# Side-chain swaps in an antibody Fv against DNA polymerase III subunit delta

The target was a Pseudomonas sequence designated DNA polymerase III subunit delta, possibly a single domain of that protein. Its site was a mostly helical surface where aromatic side chains lay among charged ones. All structures and binding outcomes described here are computational predictions, and none comes from an assay.

Target sequence: MNQHDQAAGLRQWAQQRVAQPTLMLFGSAKEAALAEQTLERWHRQGQRWVGDPACWQVRAVDNYRSDLPERWGVWIDSDLDAFRRTFTTLRRLREQGGPVQVLALHAGFAQQGLLNNLREAVQRYLGVRLLLITETHT

Starting Fv: VH: QVELVQSGAEVKKPGESLKISCKGSGYTFTRGYIGWVRQAPGKGLEWMGEIYPGNSNTEYSPSFQGQVTISADKSISTAYLQWSSLKASDTAMYYCARHKRPGSEYDYWGQGTLVTVSS VL: DIALTQPASVSGSPGQSITISCTGTSSDIKELELVSWYQQHPGKAPKLMIYEVSKRPSGVSNRFSGSKSGNTASLTISGLQAEDEADYYCSSIDLTKGILVFGGGTKLTVL

Computed backbone of the complex, before any changes:
């Protein structure tokens, strides 16, 4: 695992400070609600870059446009096919000219090895840096 | 013109070491992946792994993890496949191939290096 | 682990169209990603014929076309010619391991 690449990518992804940051989610409104819960979880876990979770605006869209805000994420479900669907989602985002750095959001499942494999595959084959947040145990 | 030129055929005995090479030209060597593909006699293609010479990031198929070493010397635009101890089952044709970053398709292939391991 | 299953052989006469299939066999795989097809004549290195399911590299005849439905990709060769006689391999990405996988290969015979 390349920890310094992850930290540098997260700093770039979160770099712009605004009063109400926007997270663009390539996905559905249901996933946007789940992403809000994830930001709250990360805040409680001490992820300082999140700040106040209530200040985030999470916007779900089906298509990329260059005039949309620059902070993008993708929701990763917990089933075995979820990694394929996430790969497909990121491939579509890149085909539409989307960003090369994307935050991974998920419910906190324990299969970190599979998440790392997805991160390596999307970097290798799509040129997307998938930012995985290292979460501490309870 | 993109070209991958591999080192010549090798005849070895079990237990010997071997390092074969793949020299790339006609493109920026540090900005493309070099993959290694095995083809045993009469058999199909098997992906062994690949390296991004720009940062030495390397990935292996689980079947070959710990069995071979993939490396590159970017100063001479050359990738390597290396065994510390050959087995008879390593007898095969070995190809190098390039894909762009990003990309998954091997659009240029070396001519192959035949490795024969026998007593 | 994904395995890509291809028929061992297919045959056709000059001028006909043939199709070679490539099917992912893992129980959890619903769709293949980034399918490529390679042609290999005896004693030669493989040559890329199709990438990203249906795209042709420059210099590849439009007689070669690719498609995908779910976990099955297909290579179609129309107007079959003697020089099309070769082995054909598909490839795709095993997303649980983050690696590339080749199919077992299909020998095309032109009668």
């Amino acid at each position: 695992m390349n920890q310094h690449d992850q930290a540098a990518g997260l700093r770039q992804w979160a770099q712009q400070r605004v009063a109400q940051p926007t997270l663009m989610l390539f996905g559905s409104a249901k996933e946007a609600a789940l992403a809000e819960q994830t930001l709250e979880r990360w805040h409680r876990q001490g992820q300082r870059w999140v700040g106040d979770p209530a200040c985030w605006q999470v916007r779900a869209v089906d298509n990329y446009r260059s005039d949309l805000p620059e902070r993008w994420g993708v929701w990763i479900d917990s089933d075995l096919d979820a990694f394929r669907r996430t790969f497909t989602t990121l491939r579509r985002l890149r085909e539409q000219g989307g960003p090369v750095q994307v935050l991974a959001l998920h419910a906190g499942f324990a299969q970190q090895g599979l998440l790392n494999n997805l991160r390596e595959a999307v970097q290798r084959y799509l040129g997307v840096r998938l930012l995985l947040i290292t979460e501490t145990h309870t | 013109q993109v070209e991958l030129v591999q080192s010549g055929a090798e005849v070895k005995k079990p237990g010997e070491s071997l390092k074969i090479s793949c020299k790339g030209s006609g493109y920026t060597f540090t900005r493309g992946y070099i993959g290694w593909v095995r083809q045993a006699p009469g058999k199909g293609l098997e992906w062994m792994g690949e390296i991004y010479p720009g940062n030495s990031n390397t990935e292996y198929s689980p079947s070959f993890q710990g069995q071979v070493t993939i490396s590159a010397d970017k100063s001479i635009s050359t990738a390597y496949l290396q065994w510390s101890s050959l087995k008879a089952s390593d007898t095969a044709m070995y190809y190098c191939a390039r894909h762009k970053r990003p990309g998954s398709e091997y659009d240029y292939w070396g001519q192959g290096t035949l490795v024969t391991v026998s007593s | 682990d994904i395995a890509l299953t291809q028929p061992a052989s297919v045959s056709g006469s000059p001028g006909q169209s043939i199709t070679i299939s490539c099917t992912g066999t893992s129980s959890d795989i619903k769709e293949l990603e980034l399918v490529s097809w390679y042609q290999q004549h005896p004693g030669k290195a493989p040559k890329l014929m199709i990438y990203e399911v249906s795209k042709r590299p420059s210099g590849v005849s439009n007689r070669f076309s690719g498609s995908k439905s779910g976990n099955t990709a297909s290579l179609t060769i129309s107007g079959l010619q003697a020089e099309d006689e070769a082995d054909y391999y598909c490839s795709s990405i095993d997303l649980t391991k983050g690696i590339l996988v080749f199919g077992g290969g299909t020998k095309l015979t032109v009668l």

Numbering is sequential along each chain; binder residues carry VH or VL, and unprefixed residues belong to the target. Initially, VH Tyr33, VH Glu50 and VH Glu59 surrounded Arg124, while CDR-H3 met Tyr125 and Leu126. The VL loops covered Phe87 and formed salt bridges with Arg84 and Arg91. Each mutant was compared with the best design so far, called the parent sequence.

## VH S104T/VL K30G

Incorporating VH S104T/VL K30G was predicted to reduce affinity sharply. VH Ser104 had rested against Tyr125, and VL Lys30 against Asp81. Added branching or a more flexible CDR-L1 might have been responsible, but the mutant could not be placed reliably and was dropped.

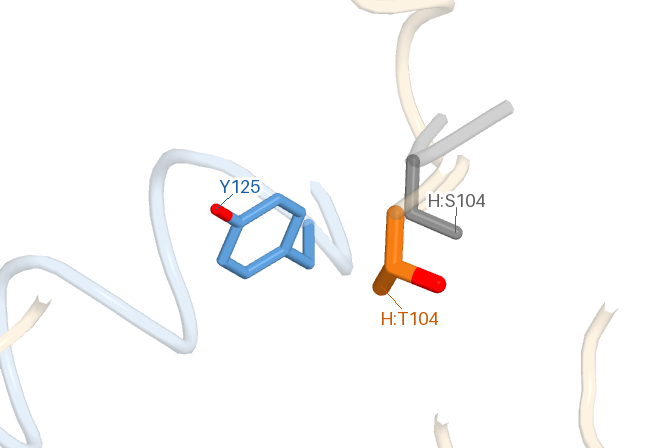
VH S104T beside Tyr125, with the old side chain gray, the new one orange and the target blue. Dashes in these pictures mark polar contacts in a single prediction; the text counts only contacts that most of the models share.

## VH G103F/VL K97S

The computed verdict on VH G103F/VL K97S was much worse binding. VH Gly103 had shared a backbone hydrogen bond with Tyr125, whereas VL Lys97 only grazed Asn117. A phenyl ring may have obstructed that close backbone approach, although no dependable structure emerged to separate the swaps.

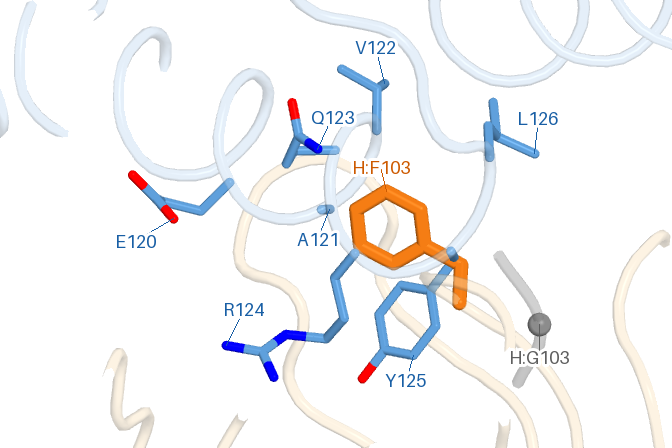
VH G103F laid onto the earlier pose, beside Glu120 through Leu126.

## VH E59R/VL G98A

The predicted consequence of VH E59R/VL G98A was strengthened binding. In CDR-H2, VH Arg59 traded a salt bridge with Arg124 for one with Glu120, despite remaining near the positive Arg124. In CDR-L3, VL Ala98 packed against Glu120 and Ala121, where glycine had hardly reached the helix. The VH Gly103 backbone also gained a hydrogen bond to Arg124. Either swap could have helped, and both entered the parent sequence.

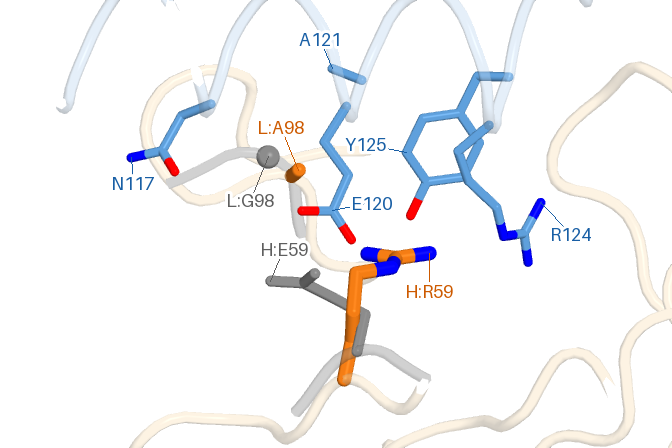
VL G98A and VH E59R near Glu120, Ala121 and Arg124.

## VL L34I/I93L

The VL L34I/I93L mutant was expected to bind less tightly than the parent sequence. Both positions, in CDR-L1 and CDR-L3, still touched Phe87 and Tyr125, so their contacts did not explain the decline. Moving the branch points may have impaired the fit against the rings.

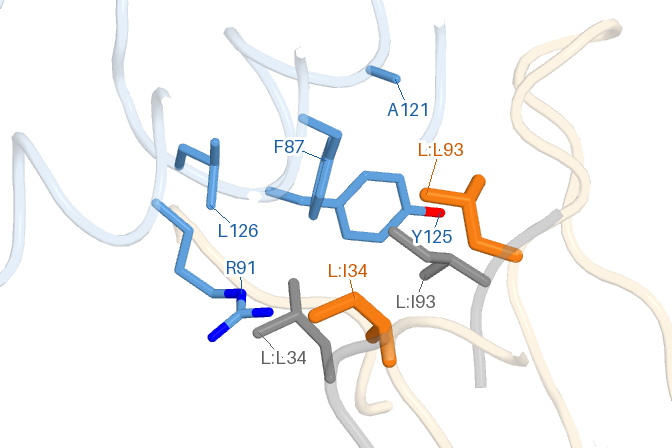
VL L34I/I93L near Phe87, Arg91 and Tyr125.

## VH H99I/P102A

No effect on affinity was expected from VH H99I/P102A. In CDR-H3, VH Ile99 lost the histidine's hydrogen bond to Arg124, while VH Ala102 maintained contact with Leu126. That bond appeared dispensable, unless the second swap compensated. The parent sequence was retained.

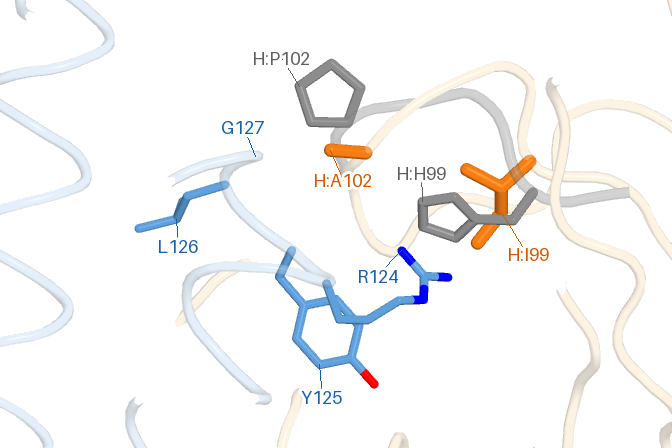
VH H99I/P102A beside Arg124 through Gly127.

## VH P102I

With VH P102I, the modelled complex seemed just as tightly bound. Isoleucine met Leu126 as proline had, suggesting that this contact did not require a rigid ring. The swap was not adopted here.

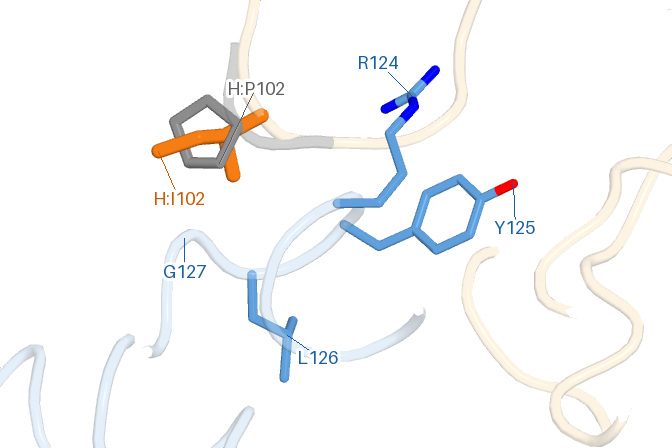
VH P102I near Tyr125, Leu126 and Gly127.

## VH H99R/VL L34P

Incorporating VH H99R/VL L34P was predicted to leave affinity about the same. VH Arg99 hydrogen-bonded to the Arg124 backbone and lay against Tyr125, while VL Pro34 kept Phe87 but lost Tyr125. The salt bridge from VH Arg59 to Glu120 also disappeared. Gains and losses may have cancelled, and the parent sequence stood.

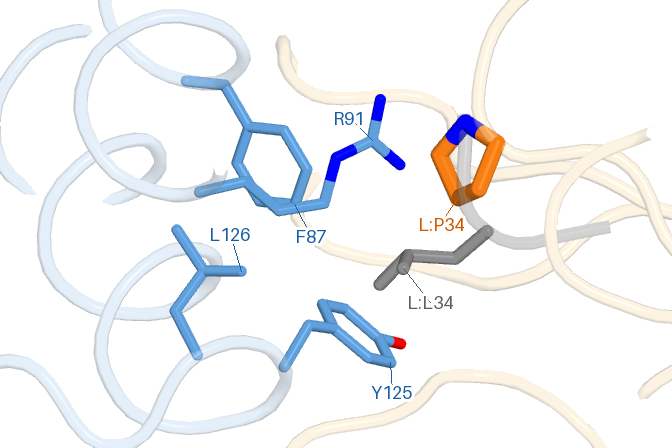
VL L34P near Phe87, Arg91 and Tyr125.

## VL K30I/L95M

For VL K30I/L95M, the computed verdict was greatly worsened binding, with no trustworthy pose. The swaps removed a positive charge beside Asp81 and replaced the CDR-L3 leucine lying against Arg84 and Phe87. Lost charge complementarity or methionine's greater flexibility could have contributed.

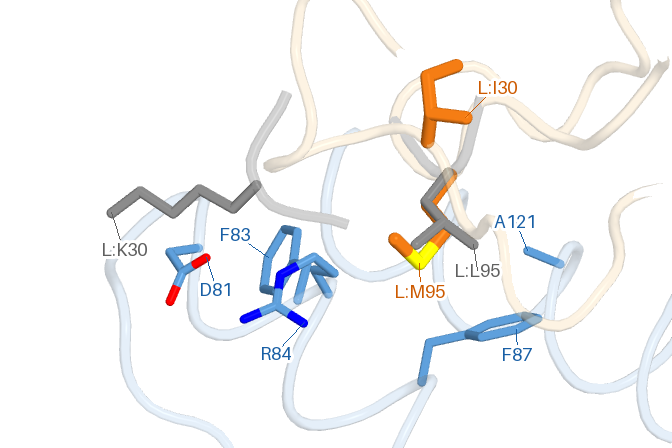
VL K30I/L95M near Asp81, Arg84 and Phe87.

## VH R59E/VL E33L

The predicted consequence of VH R59E/VL E33L was severely weakened binding. In CDR-L1, VL Glu33 had formed a salt bridge with Arg91 and a hydrogen bond with Thr88, neither possible for a leucine side chain. The VH reversal also removed the partner of Glu120. The mutant's geometry remained uncertain.

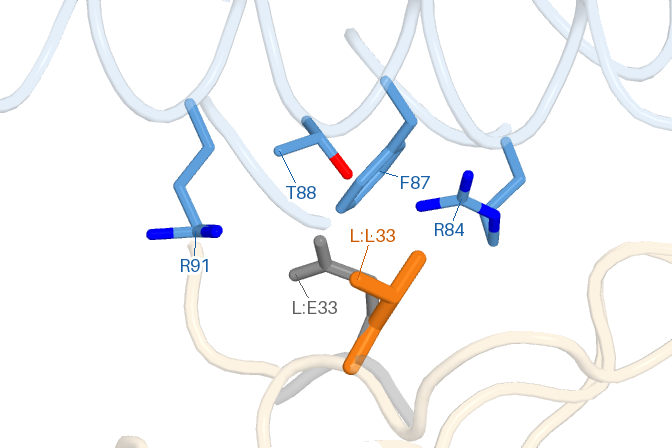
VL E33L laid onto the earlier pose, near Phe87, Thr88 and Arg91.

## VL E33L/A98G

The VL E33L/A98G mutant was expected to bind far less tightly than the parent sequence. It lacked both the carboxylate facing Arg91 and the methyl against Glu120 and Ala121, and gave no reliable complex. Two steep declines sharing VL E33L implicated the glutamate, although neither isolated it.

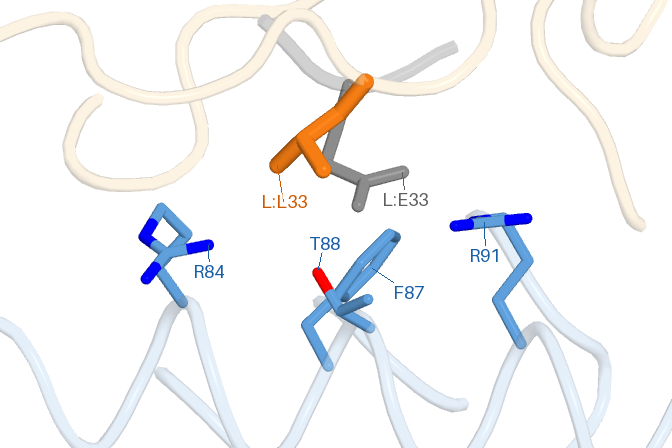
VL E33L near Arg84, Phe87, Thr88 and Arg91.

## VL A98L

No appreciable effect on affinity was expected from VL A98L. Leucine added packing and a backbone hydrogen bond with Tyr125, but packing was lost between VH Glu50 and Arg124, VH Arg59 and Glu120, and VL Glu31 and Arg84. The longer side chain seemed merely to redistribute contacts, and alanine was retained.

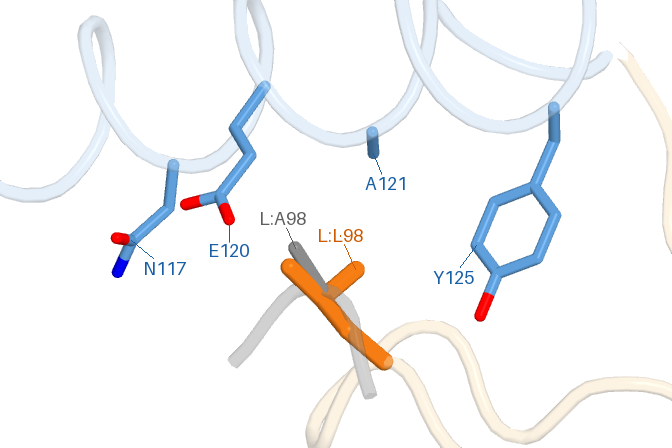
VL A98L near Glu120, Ala121 and Tyr125.

## VH H99Y/VL I93Y

With VH H99Y/VL I93Y, the modelled complex seemed far more loosely bound. VH His99 had engaged Arg124, and VL Ile93 had touched Phe87 and Tyr125. Two phenolic rings may have overcrowded this region, though no credible pose was available to confirm it.

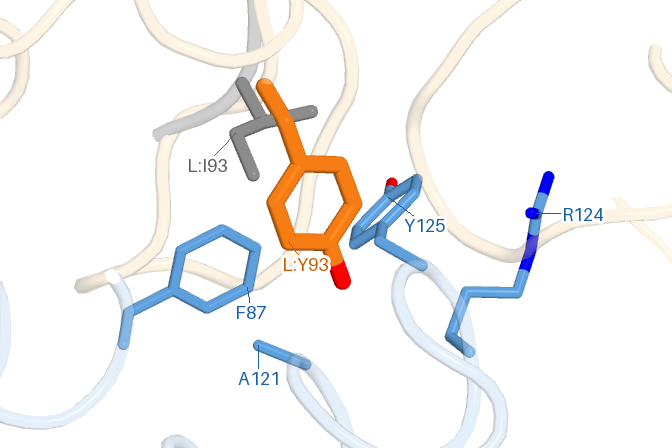
VL I93Y laid onto the earlier pose, near Phe87, Arg124 and Tyr125.

## VH R59E/VL T96S

Incorporating VH R59E/VL T96S was predicted to reduce affinity greatly, and left the pose unresolved. VH Glu59 could have repelled Glu120, yet the starting design had accommodated it. VL Thr96 had bonded to Asn117 through its backbone, which serine could also do. The contacts therefore did not fully explain so large a loss.

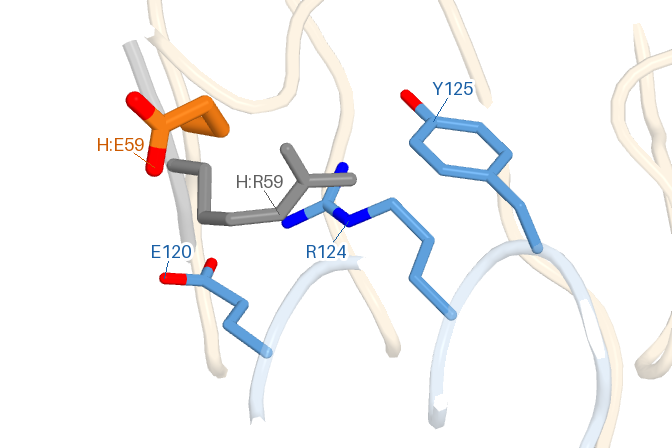
VH R59E near Glu120, Arg124 and Tyr125.

## VH P102R/G103Q

The computed verdict on VH P102R/G103Q was worsened binding. VH Arg102 reached Leu126 and Gly127, but VH Gln103 lost the backbone hydrogen bond with Tyr125. Like the earlier phenylalanine mutant, this suggested that glycine suited the loop's close approach, though both carried a second swap.

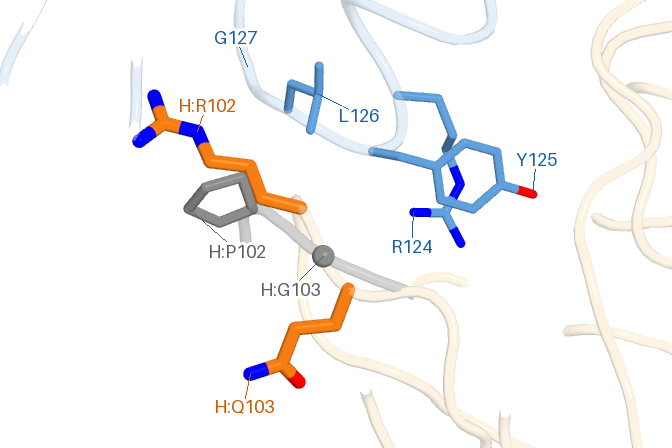
VH P102R/G103Q beside Arg124 through Gly127.

## VL K97T

The predicted consequence of VL K97T was preserved binding. Both side chains only brushed Asn117, so length and charge seemed to matter little at this CDR-L3 position. The parent sequence kept its lysine.

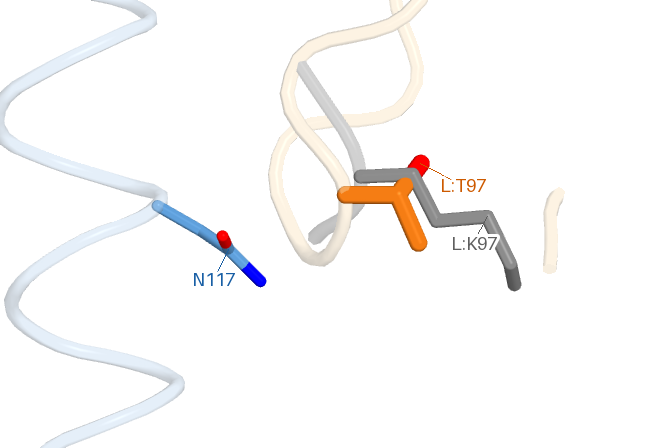
VL K97T beside Asn117.

## VL A98V

The VL A98V mutant was expected to bind more tightly than the parent sequence. Valine kept Glu120 and Ala121 and added Asn117, Arg124 and Tyr125, although VH Glu50 lost its packing against Arg124. Compact branching apparently filled this space better than alanine's methyl or leucine's longer chain. The swap was carried forward.

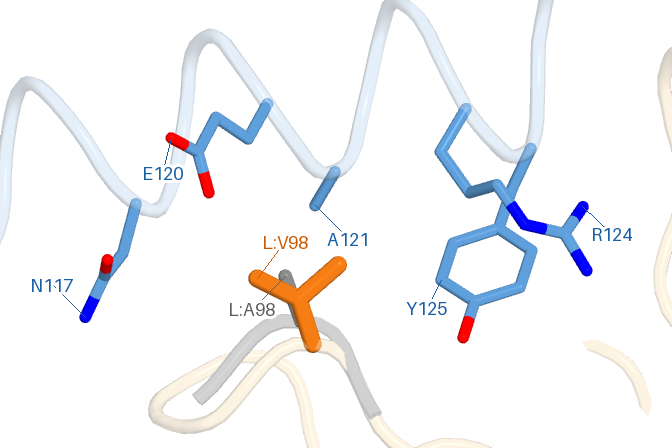
VL A98V among Asn117, Glu120, Ala121, Arg124 and Tyr125.

## VH H99R/P102I

The predicted effect of VH H99R/P102I on affinity was beneficial. VH Arg99 hydrogen-bonded to the Arg124 backbone and packed against Tyr125, while VH Ile102 held Leu126 but not Gly127. VH Asn57 gained a hydrogen bond to Arg124, and VL Leu34 reached Arg91. These gains apparently outweighed the like charges of VH Arg99 and Arg124, along with losses that included the Glu120 salt bridge.

Both swaps were kept. Each had previously appeared in a neutral mutant, so the benefit may have depended on their pairing or on the surrounding VL residues.

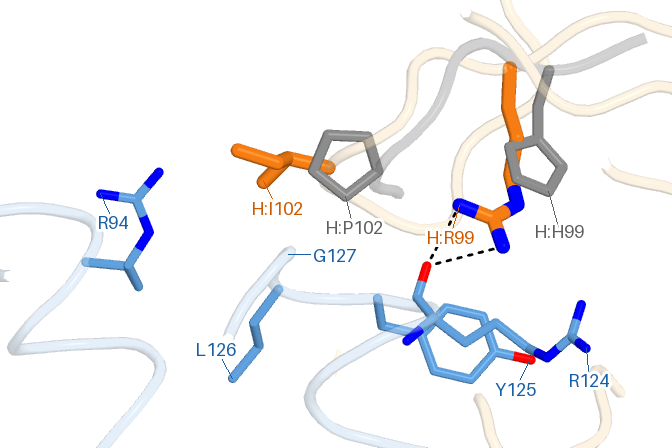
VH H99R/P102I near Arg94, Arg124, Tyr125 and Leu126.

## The resulting design and its interface

The best design combined VH E59R/H99R/P102I with VL G98V and was predicted to bind far better than the start.

Final Fv: VH: QVELVQSGAEVKKPGESLKISCKGSGYTFTRGYIGWVRQAPGKGLEWMGEIYPGNSNTRYSPSFQGQVTISADKSISTAYLQWSSLKASDTAMYYCARRKRIGSEYDYWGQGTLVTVSS VL: DIALTQPASVSGSPGQSITISCTGTSSDIKELELVSWYQQHPGKAPKLMIYEVSKRPSGVSNRFSGSKSGNTASLTISGLQAEDEADYYCSSIDLTKVILVFGGGTKLTVL

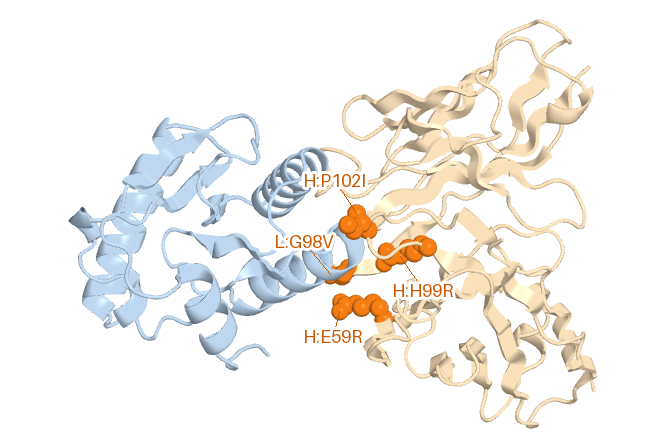
The final complex, with the target pale blue, the binder pale orange and side chains differing from the start as orange spheres.

The predictions favored aliphatic side chains over the target's aromatic patch: VL Leu34 and VL Ile93 against Phe87 and Tyr125, and VL Leu95 against Phe87. Beside Ala121, they preferred compact, branched VL Val98, the only improvement isolated by a single swap.

Around this patch, the favored design paired VL Glu31 with Arg84, VL Glu33 with Arg91 and VH Glu50 with Arg124, keeping VL Lys30 near Asp81. Arg124 also accepted packing from VH Tyr33 and VH Arg59 and a bond to its backbone from VH Arg99, so charge alone was a poor guide. VH Gly103 met the Tyr125 backbone, while VH position 102 tolerated several nonpolar side chains against Leu126.

With the caution that the evidence came from paired swaps, the predictions disfavored replacing VH Gly103, removing the charge of VL Glu33 or VL Lys30, returning VH Arg59 to glutamate, and putting tyrosines at VH 99 and VL 93. Even exchanging leucine and isoleucine over the aromatic patch lowered predicted affinity, suggesting that shape mattered there as well as hydrophobicity.